A tryptophan in a loop was the most distinctive residue of the site on this target, a RanBP2-type domain-containing protein from Gammaproteobacteria. The starting design, an 82-residue minibinder with three helices, lay against both that loop region and a helical face of the target. All structures and binding effects here were computed estimates, and it would take experiments to confirm them.

Target sequence: MRLVYQHENRGLVYSVRNILAMNDIDCHVKNDHSNTMGAELGLGNIQLELWVLDDSEYTRAREIIDEHLQEPENAEDWTCSNCGEINAAQFGLCWNCQTEVNE

Starting binder: KKKRSKEEIKEMAKKALKKAKDFVKDLKDKMKKAGDKGKDDKKKLLKIINTMLLQLNQMISKVFPDVNDELQKLVEEVEDML

Folding the sequences together gives this model.
């Protein structure tokens, strides 16, 4: 098994896990204590870990993850060419109409 | 304007989250009724929804933490449809 992604945000880690599953990559989330410890205890900085079961899938999994994650700190908002809505830089698809940012 | 206030980000996030909720609900209803005929279209729609949820989690989890539980539920609904 190889570690391919980690983050404190449970929703983000599982969203990445879902993407890998959709690409037929077997993976597993470790250190998910949020159901047993809860955010009520202030443990929100625990790192959840996403592991691929087959080491040979590591490079493919990383490429897929990098393609879907955008974390630009100074990137600009963009205007959707289809519906005119303004999207934050983190959106690769328009939140309103799902048109890609290059359109 | 290149930078947004925290209030503007929250309002955009609320709109995007509402769209994501409606999209997940509509897809769940279609999947219950379609049976096997919609499998390829279903897979494409699930990828779109999951990508929207991933982007929402990246953008708003620190700025608007009140919705983190709701986002996690939507991600779990997508997982259940896989």
């Amino acid at each position: 098994m190889r570690l391919v992604y980690q983050h404190e945000n449970r929703g983000l880690v599982y969203s990445v896990r879902n993407i890998l599953a959709m690409n037929d990559i077997d993976c597993h989330v470790k250190n998910d204590h949020s159901n047993t410890m809860g955010a009520e205890l202030g443990l929100g900085n625990i790192q959840l870990e996403l592991w691929v079961l087959d080491d040979s899938e590591y490079t493919r999994a990383r490429e897929i993850i990098d393609e879907h994650l955008q974390e630009p700190e100074n990137a600009e908002d963009w205007t959707c060419s289809n519906c005119g809505e303004i999207n934050a830089a983190q959106f690769g698809l328009c939140w309103n109409c799902q048109t890609e940012v290059n359109e | 304007k290149k930078k947004r206030s925290k209030e503007e980000i929250k309002e955009m996030a609320k709109k995007a989250l509402k769209k994501a909720k409606d999209f997940v609900k509509d897809l769940k209803d279609k999947m219950k009724k379609a049976g096997d005929k919609g499998k390829d279209d279903k897979k494409k729609l699930l990828k779109i929804i999951n990508t929207m949820l991933l982007q929402l989690n990246q953008m708003i989890s620190k700025v608007f933490p009140d919705v983190n539980d709701e986002l996690q539920k939507l991600v779990e609904e997508v997982e259940d449809m896989l």

Binder helix 1 met target Trp95, helix 2 reached from target Ser15 and Met22 to Phe91, and helix 3 followed target Arg10, Tyr14 and Arg17. Each variant was made from the best design so far, called the reference, and compared with it.

The Q72M/L82Q variant was predicted to bind better than the start. In helix 3, Met72 kept the glutamine's contact with target Arg10 and added Tyr14, whose ring plausibly suited a flexible, nonpolar side chain. At the binder's C terminus, Gln82 still touched target Met22 but lost the leucine's packing against Asn18. Both substitutions were carried forward, their separate effects unknown.

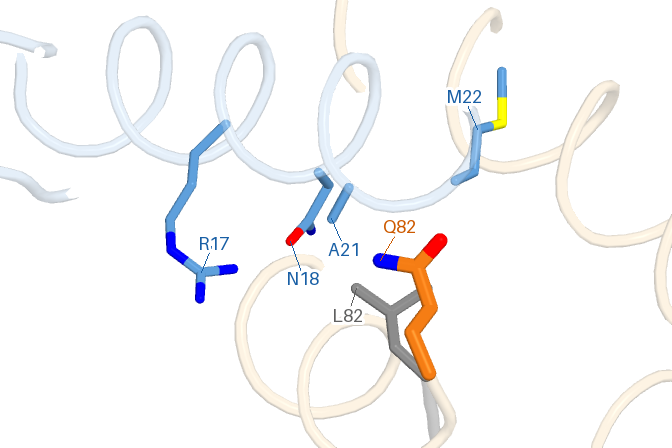
L82Q beside target Arg17, Asn18, Ala21 and Met22, with the old side chain gray, the new one orange and target residues blue. In every panel, a dashed line is a polar contact in that particular model; only those that persist from model to model count as bonds in the text.

With R4K, A16W and K19I, modelled target engagement fell far below the reference. Binder Lys4 preserved the salt bridge to target Asp77, and Trp16 reached target Ala88, Phe91 and Trp95, where alanine had only grazed Trp95. Binder Ile19, however, lost the lysine's hydrogen bond to target Asn96, and binder Phe23 and Met52 left target Gln98. The bulky indole may have displaced its neighbours.

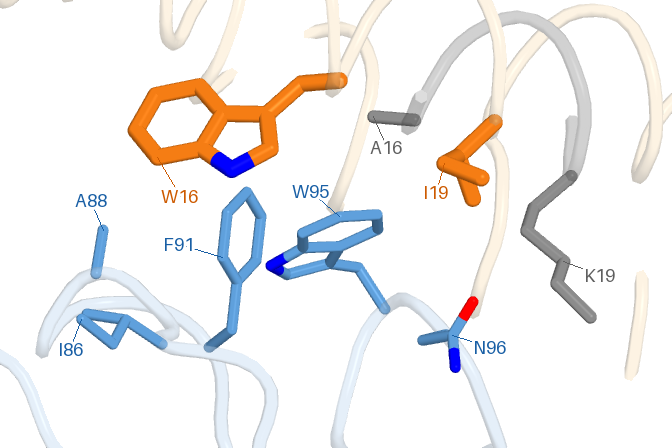
A16W and K19I near target Ala88, Phe91, Trp95 and Asn96.

Variant Q58M/E79A had increased predicted affinity. In helix 2, Met58 gave up hydrogen bonds to target Glu71 and the Leu69 backbone but packed against both Leu69 and Gln90, perhaps helping to span the two parts of the site. Binder Ala79 lost the salt bridge to target Arg17, which therefore seemed dispensable. This variant became the reference.

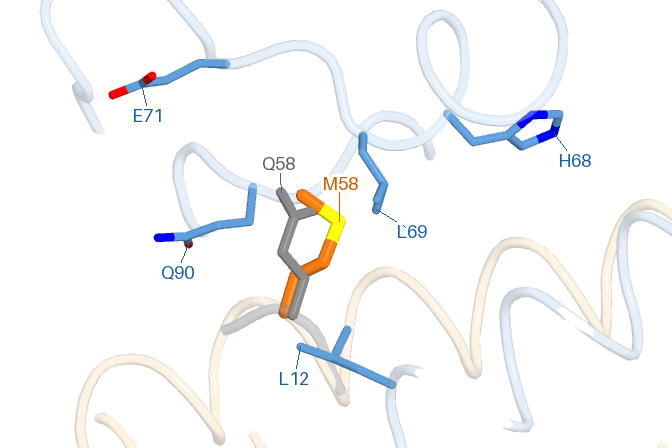
Q58M among target Leu69, Glu71 and Gln90.

R4Y and L53E together were expected to lower affinity sharply. Binder Tyr4 touched target Asp77 and Ile86 but could not replace the arginine's salt bridge to Asp77. Binder Glu53, like the leucine before it, scarcely reached the target. The lost charge pair was one possible cause, and a carboxylate disturbing the binder's own packing was another.

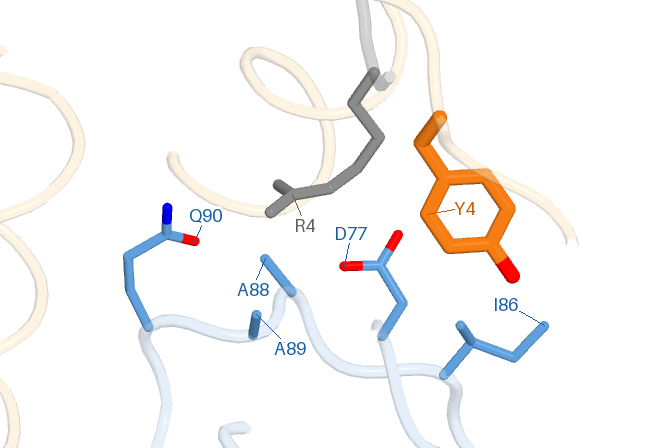
R4Y near target Asp77, Ile86 and Ala88.

Once the binder acquired A79N and Q82H, the modelled complex was much less stable. Binder Asn79 gained a hydrogen bond to target Arg17, which alanine had only brushed. His82 rested against target Asn18 and Met22 but lacked the hydrogen bond that Gln82 made to the Asn18 backbone in this reference, a loss that may have outweighed the gain.

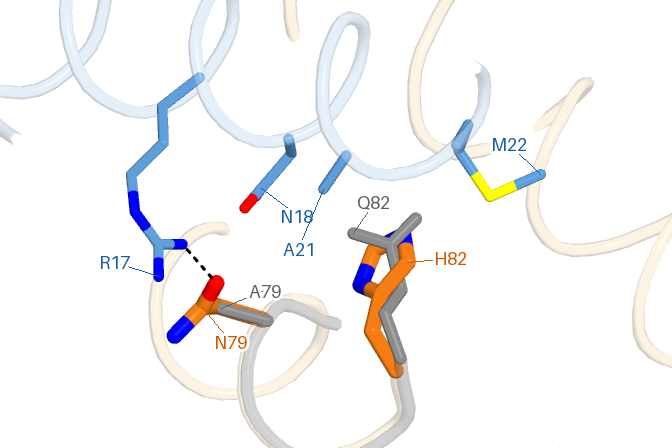
A79N and Q82H beside target Arg17, Asn18 and Met22.

Predicted binding of the K19Y/Q55R/M72S variant was badly impaired. Binder Gln55 had hydrogen-bonded to the backbone of target Gly92 and Leu93, whereas the longer arginine bonded to the backbone at His68, Gln70 and Gln90. Binder Tyr19 lost target Asn96, and Ser72 traded packing against target Arg10 and Tyr14 for a bond to the Gly11 backbone. The new hydrogen bonds apparently did not repay the losses across all three helices.

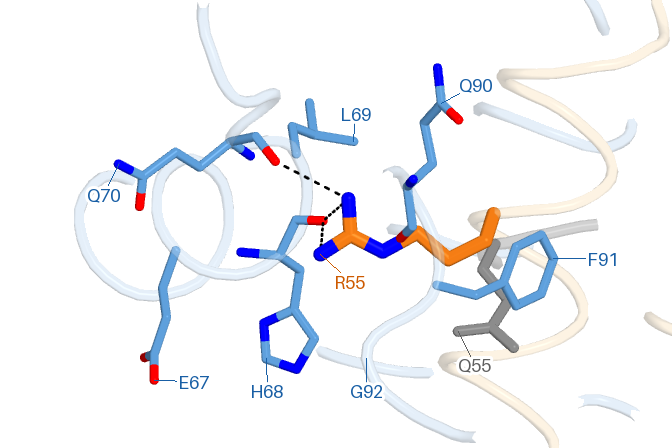
Q55R among target His68, Gln70, Gln90, Phe91 and Gly92.

The computed effect of F23Y with Q55P was a large reduction in target engagement. Binder Tyr23 added a hydrogen bond to its existing partner, target Gln98. Pro55 touched target Gln90 and Phe91 but lost the bonds to Gly92 and Leu93. Proline cannot donate a hydrogen bond and tends to distort helices, making it the likelier cause.

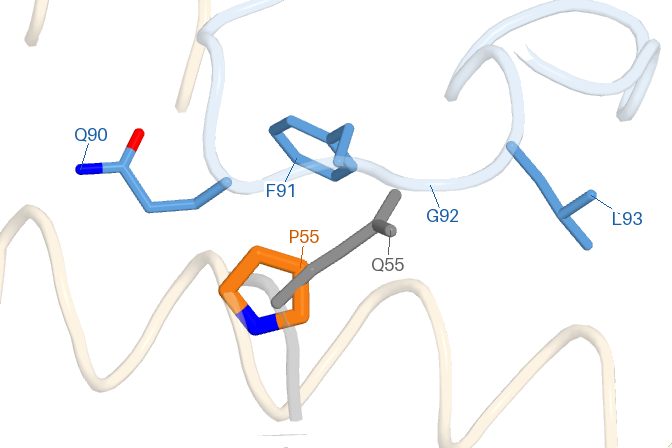
Q55P beside target Gln90, Phe91, Gly92 and Leu93.

Variant N57L/S61D roughly matched the reference in predicted affinity. Binder Leu57 stayed against target Gly11 and Leu12 without the asparagine's hydrogen bonds to the Gly11 backbone and Ser15. Binder Asp61 bonded to target Asn9, which serine had hardly reached. Loss and gain may have cancelled, and neither substitution was kept.

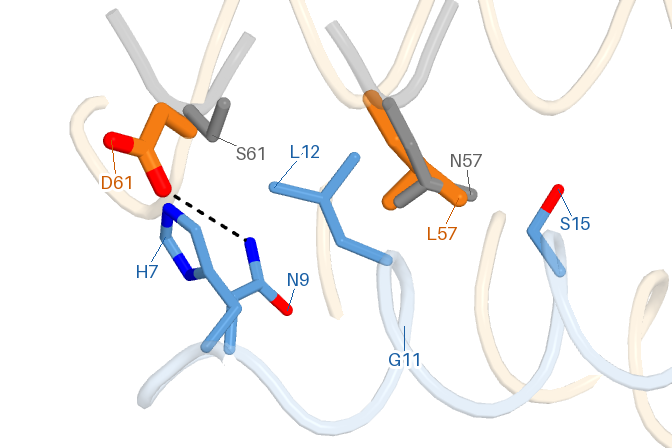
N57L and S61D near target Asn9, Gly11, Leu12 and Ser15.

K15L and M72E were expected to weaken binding considerably. Binder Leu15 lay against target Trp95 as lysine had. Glu72 lost target Tyr14 and only skimmed Arg10, despite their opposite charges, suggesting that this position benefited more from nonpolar packing than from an acid.

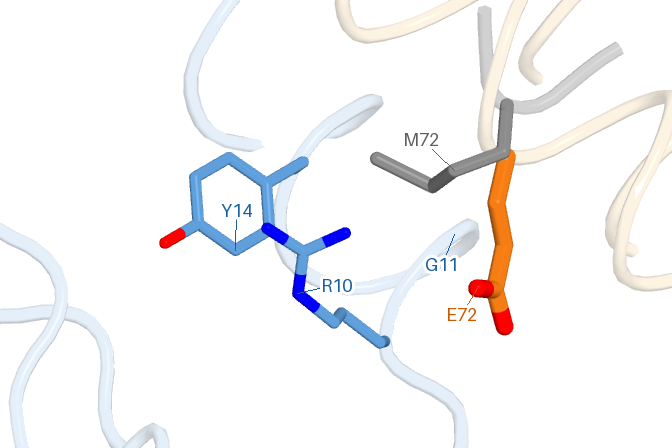
M72E beside target Arg10, Gly11 and Tyr14.

With M58N and Q82H in the binder, the complex was computed to be far less stable. The shorter Asn58 kept target Leu69 but no longer reached Gln90. Binder His82 touched target Met22 and again lacked the bond to the Asn18 backbone. Either loss could have mattered, since neither substitution was tried alone.

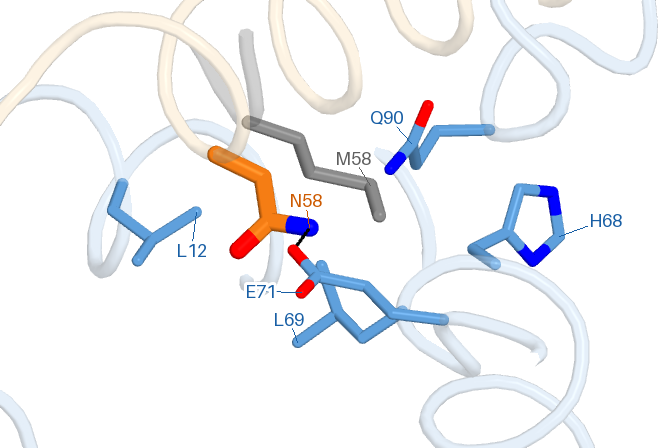
M58N among target Leu69, Glu71 and Gln90.

The A16L/L53N/V75Q variant was severely impaired in predicted binding. In the reference, binder Ala16 touched target Trp95, Leu53 grazed target Ser15, and Val75 lay against target Tyr14. The variant could not be placed reliably on the target, so no new contacts were available to explain the result.

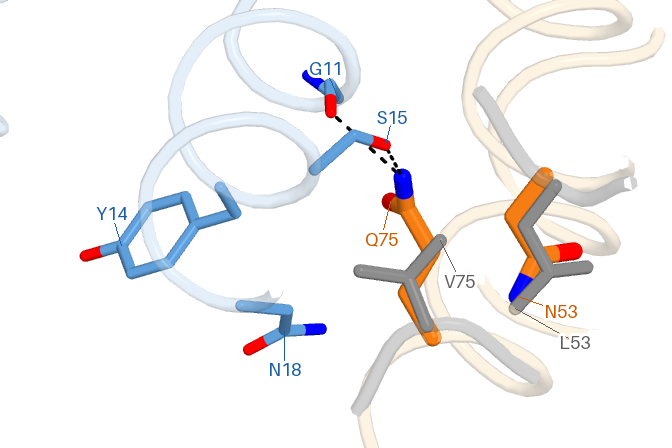
V75Q and L53N with target Tyr14, Ser15 and Asn18.

Q55P combined with M72F greatly reduced modelled engagement. Binder Phe72 retained the methionine's contacts with target Arg10 and Tyr14, while Pro55 again forfeited the backbone bonds to target Gly92 and Leu93. The same fall alongside a different substitution strengthened the case against proline.

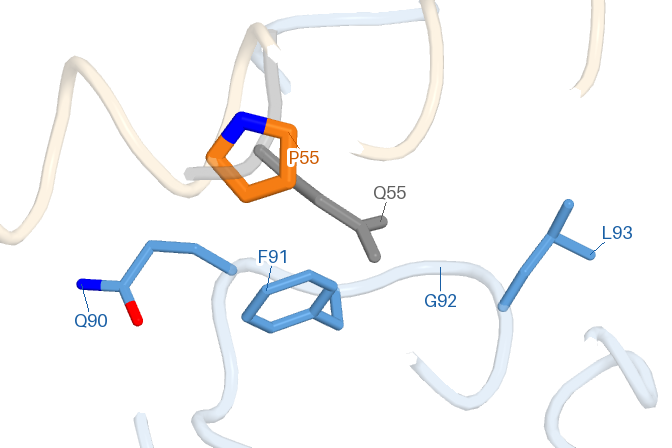
Q55P near the target loop from Gln90 to Leu93.

Variant A16I/N57L showed decreased predicted affinity. Binder Ile16 touched target Trp95 as alanine had, and Leu57 again lost the hydrogen bonds to target Gly11 and Ser15. This time there was no binder Asp61 to offer a replacement bond, which might explain the drop.

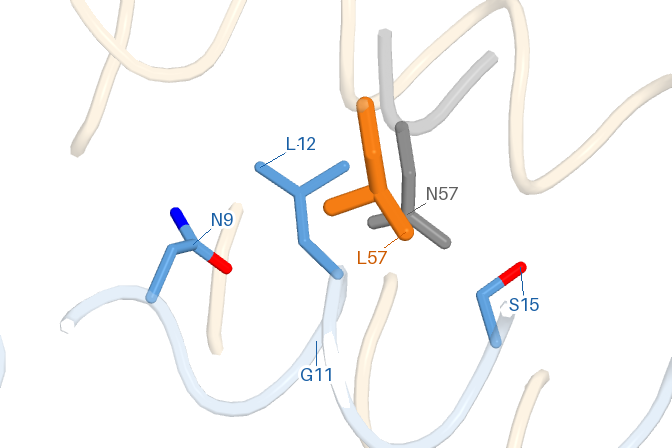
N57L beside target Gly11, Leu12 and Ser15.

Q55W and S61D were expected to cost a great deal of affinity. Binder Trp55 covered target Ala88, Gln90 and Phe91 but made none of the glutamine's backbone hydrogen bonds, and binder Asp61 found no lasting partner. Because S61D had been tolerated earlier, the large ring seemed the more probable cause.

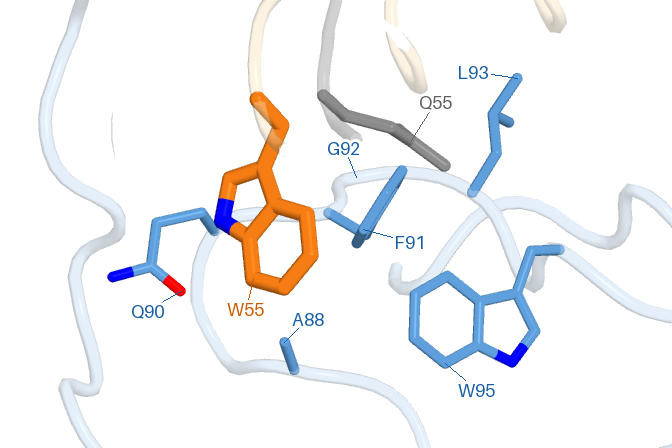
Q55W among target Ala88, Gln90, Phe91, Gly92 and Leu93.

When the binder took on N50A and N57H, the predicted complex became less stable. Binder Ala50 kept target Met22 and exchanged Asn18 for Ile19. Binder His57 preserved the hydrogen bond to target Ser15 but not the one to the Gly11 backbone, so the smaller amide may have fitted that helix more closely.

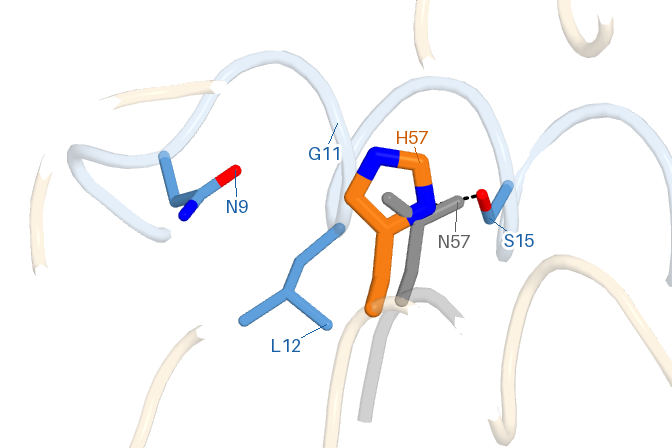
N57H near target Gly11, Leu12 and Ser15.

Predicted binding of the K1S/A16I/Q55S variant was improved. Binder Ser55 kept target Phe91 and hydrogen-bonded to the Gln90 backbone in place of Gly92 and Leu93. Binder Ile16 reached target Phe91 as well as Trp95, and binder Met52 also met Trp95. Position 1 stayed peripheral, brushing target Glu76 instead of Asn74. Since A16I had appeared in a poorer variant, the small serine may have made room for it, though no variant isolated either change. All three substitutions were kept.

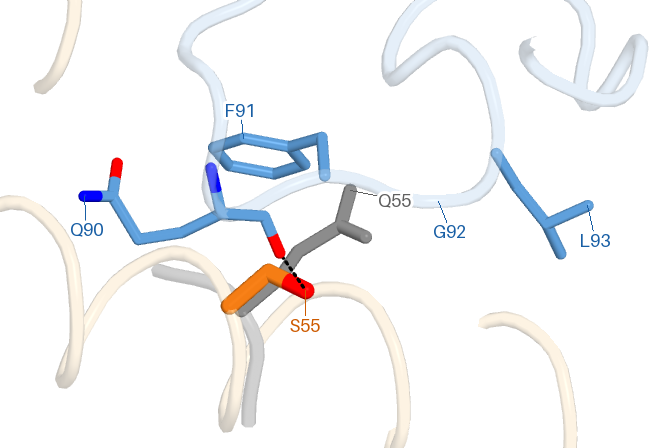
Q55S beside target Gln90, Phe91, Gly92 and Leu93.

That variant was the best overall. It carried K1S, A16I, Q55S, Q58M, M72 from the earlier Q72M, E79A and L82Q, had a confidently modelled interface, and was predicted to bind far better than the start.

Final binder: SKKRSKEEIKEMAKKILKKAKDFVKDLKDKMKKAGDKGKDDKKKLLKIINTMLLSLNMMISKVFPDVNDELMKLVEEVADMQ

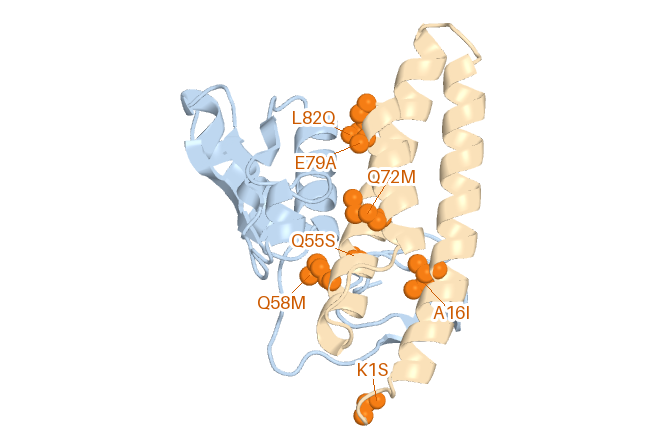
The final complex, with the target pale blue, the binder pale orange and side chains that differ from the start as orange spheres.

The predictions favored a binder that surrounded target Phe91 and Trp95 with aliphatic surface, supplied by Ile16, Met52, Leu56, Met59 and the stems of Lys15 and Lys19. At binder position 55 they preferred a neutral polar side chain, serine or glutamine, bonded to the target loop's backbone. Methionine suited position 58, between target Leu69 and Gln90, and position 72, against target Arg10 and Tyr14. The favored polar anchors were a positive charge at position 4 for target Asp77, Lys19 for target Asn96, Asn57 for target Gly11 and Ser15, and Gln82 for the target Asn18 backbone.

The predictions disfavored variants with proline, arginine or tryptophan at binder position 55, tryptophan at 16, serine or glutamate at 72, asparagine at 58, histidine at 82, or polar replacements for Leu53. Because substitutions always came in groups, each of these preferences remained an inference.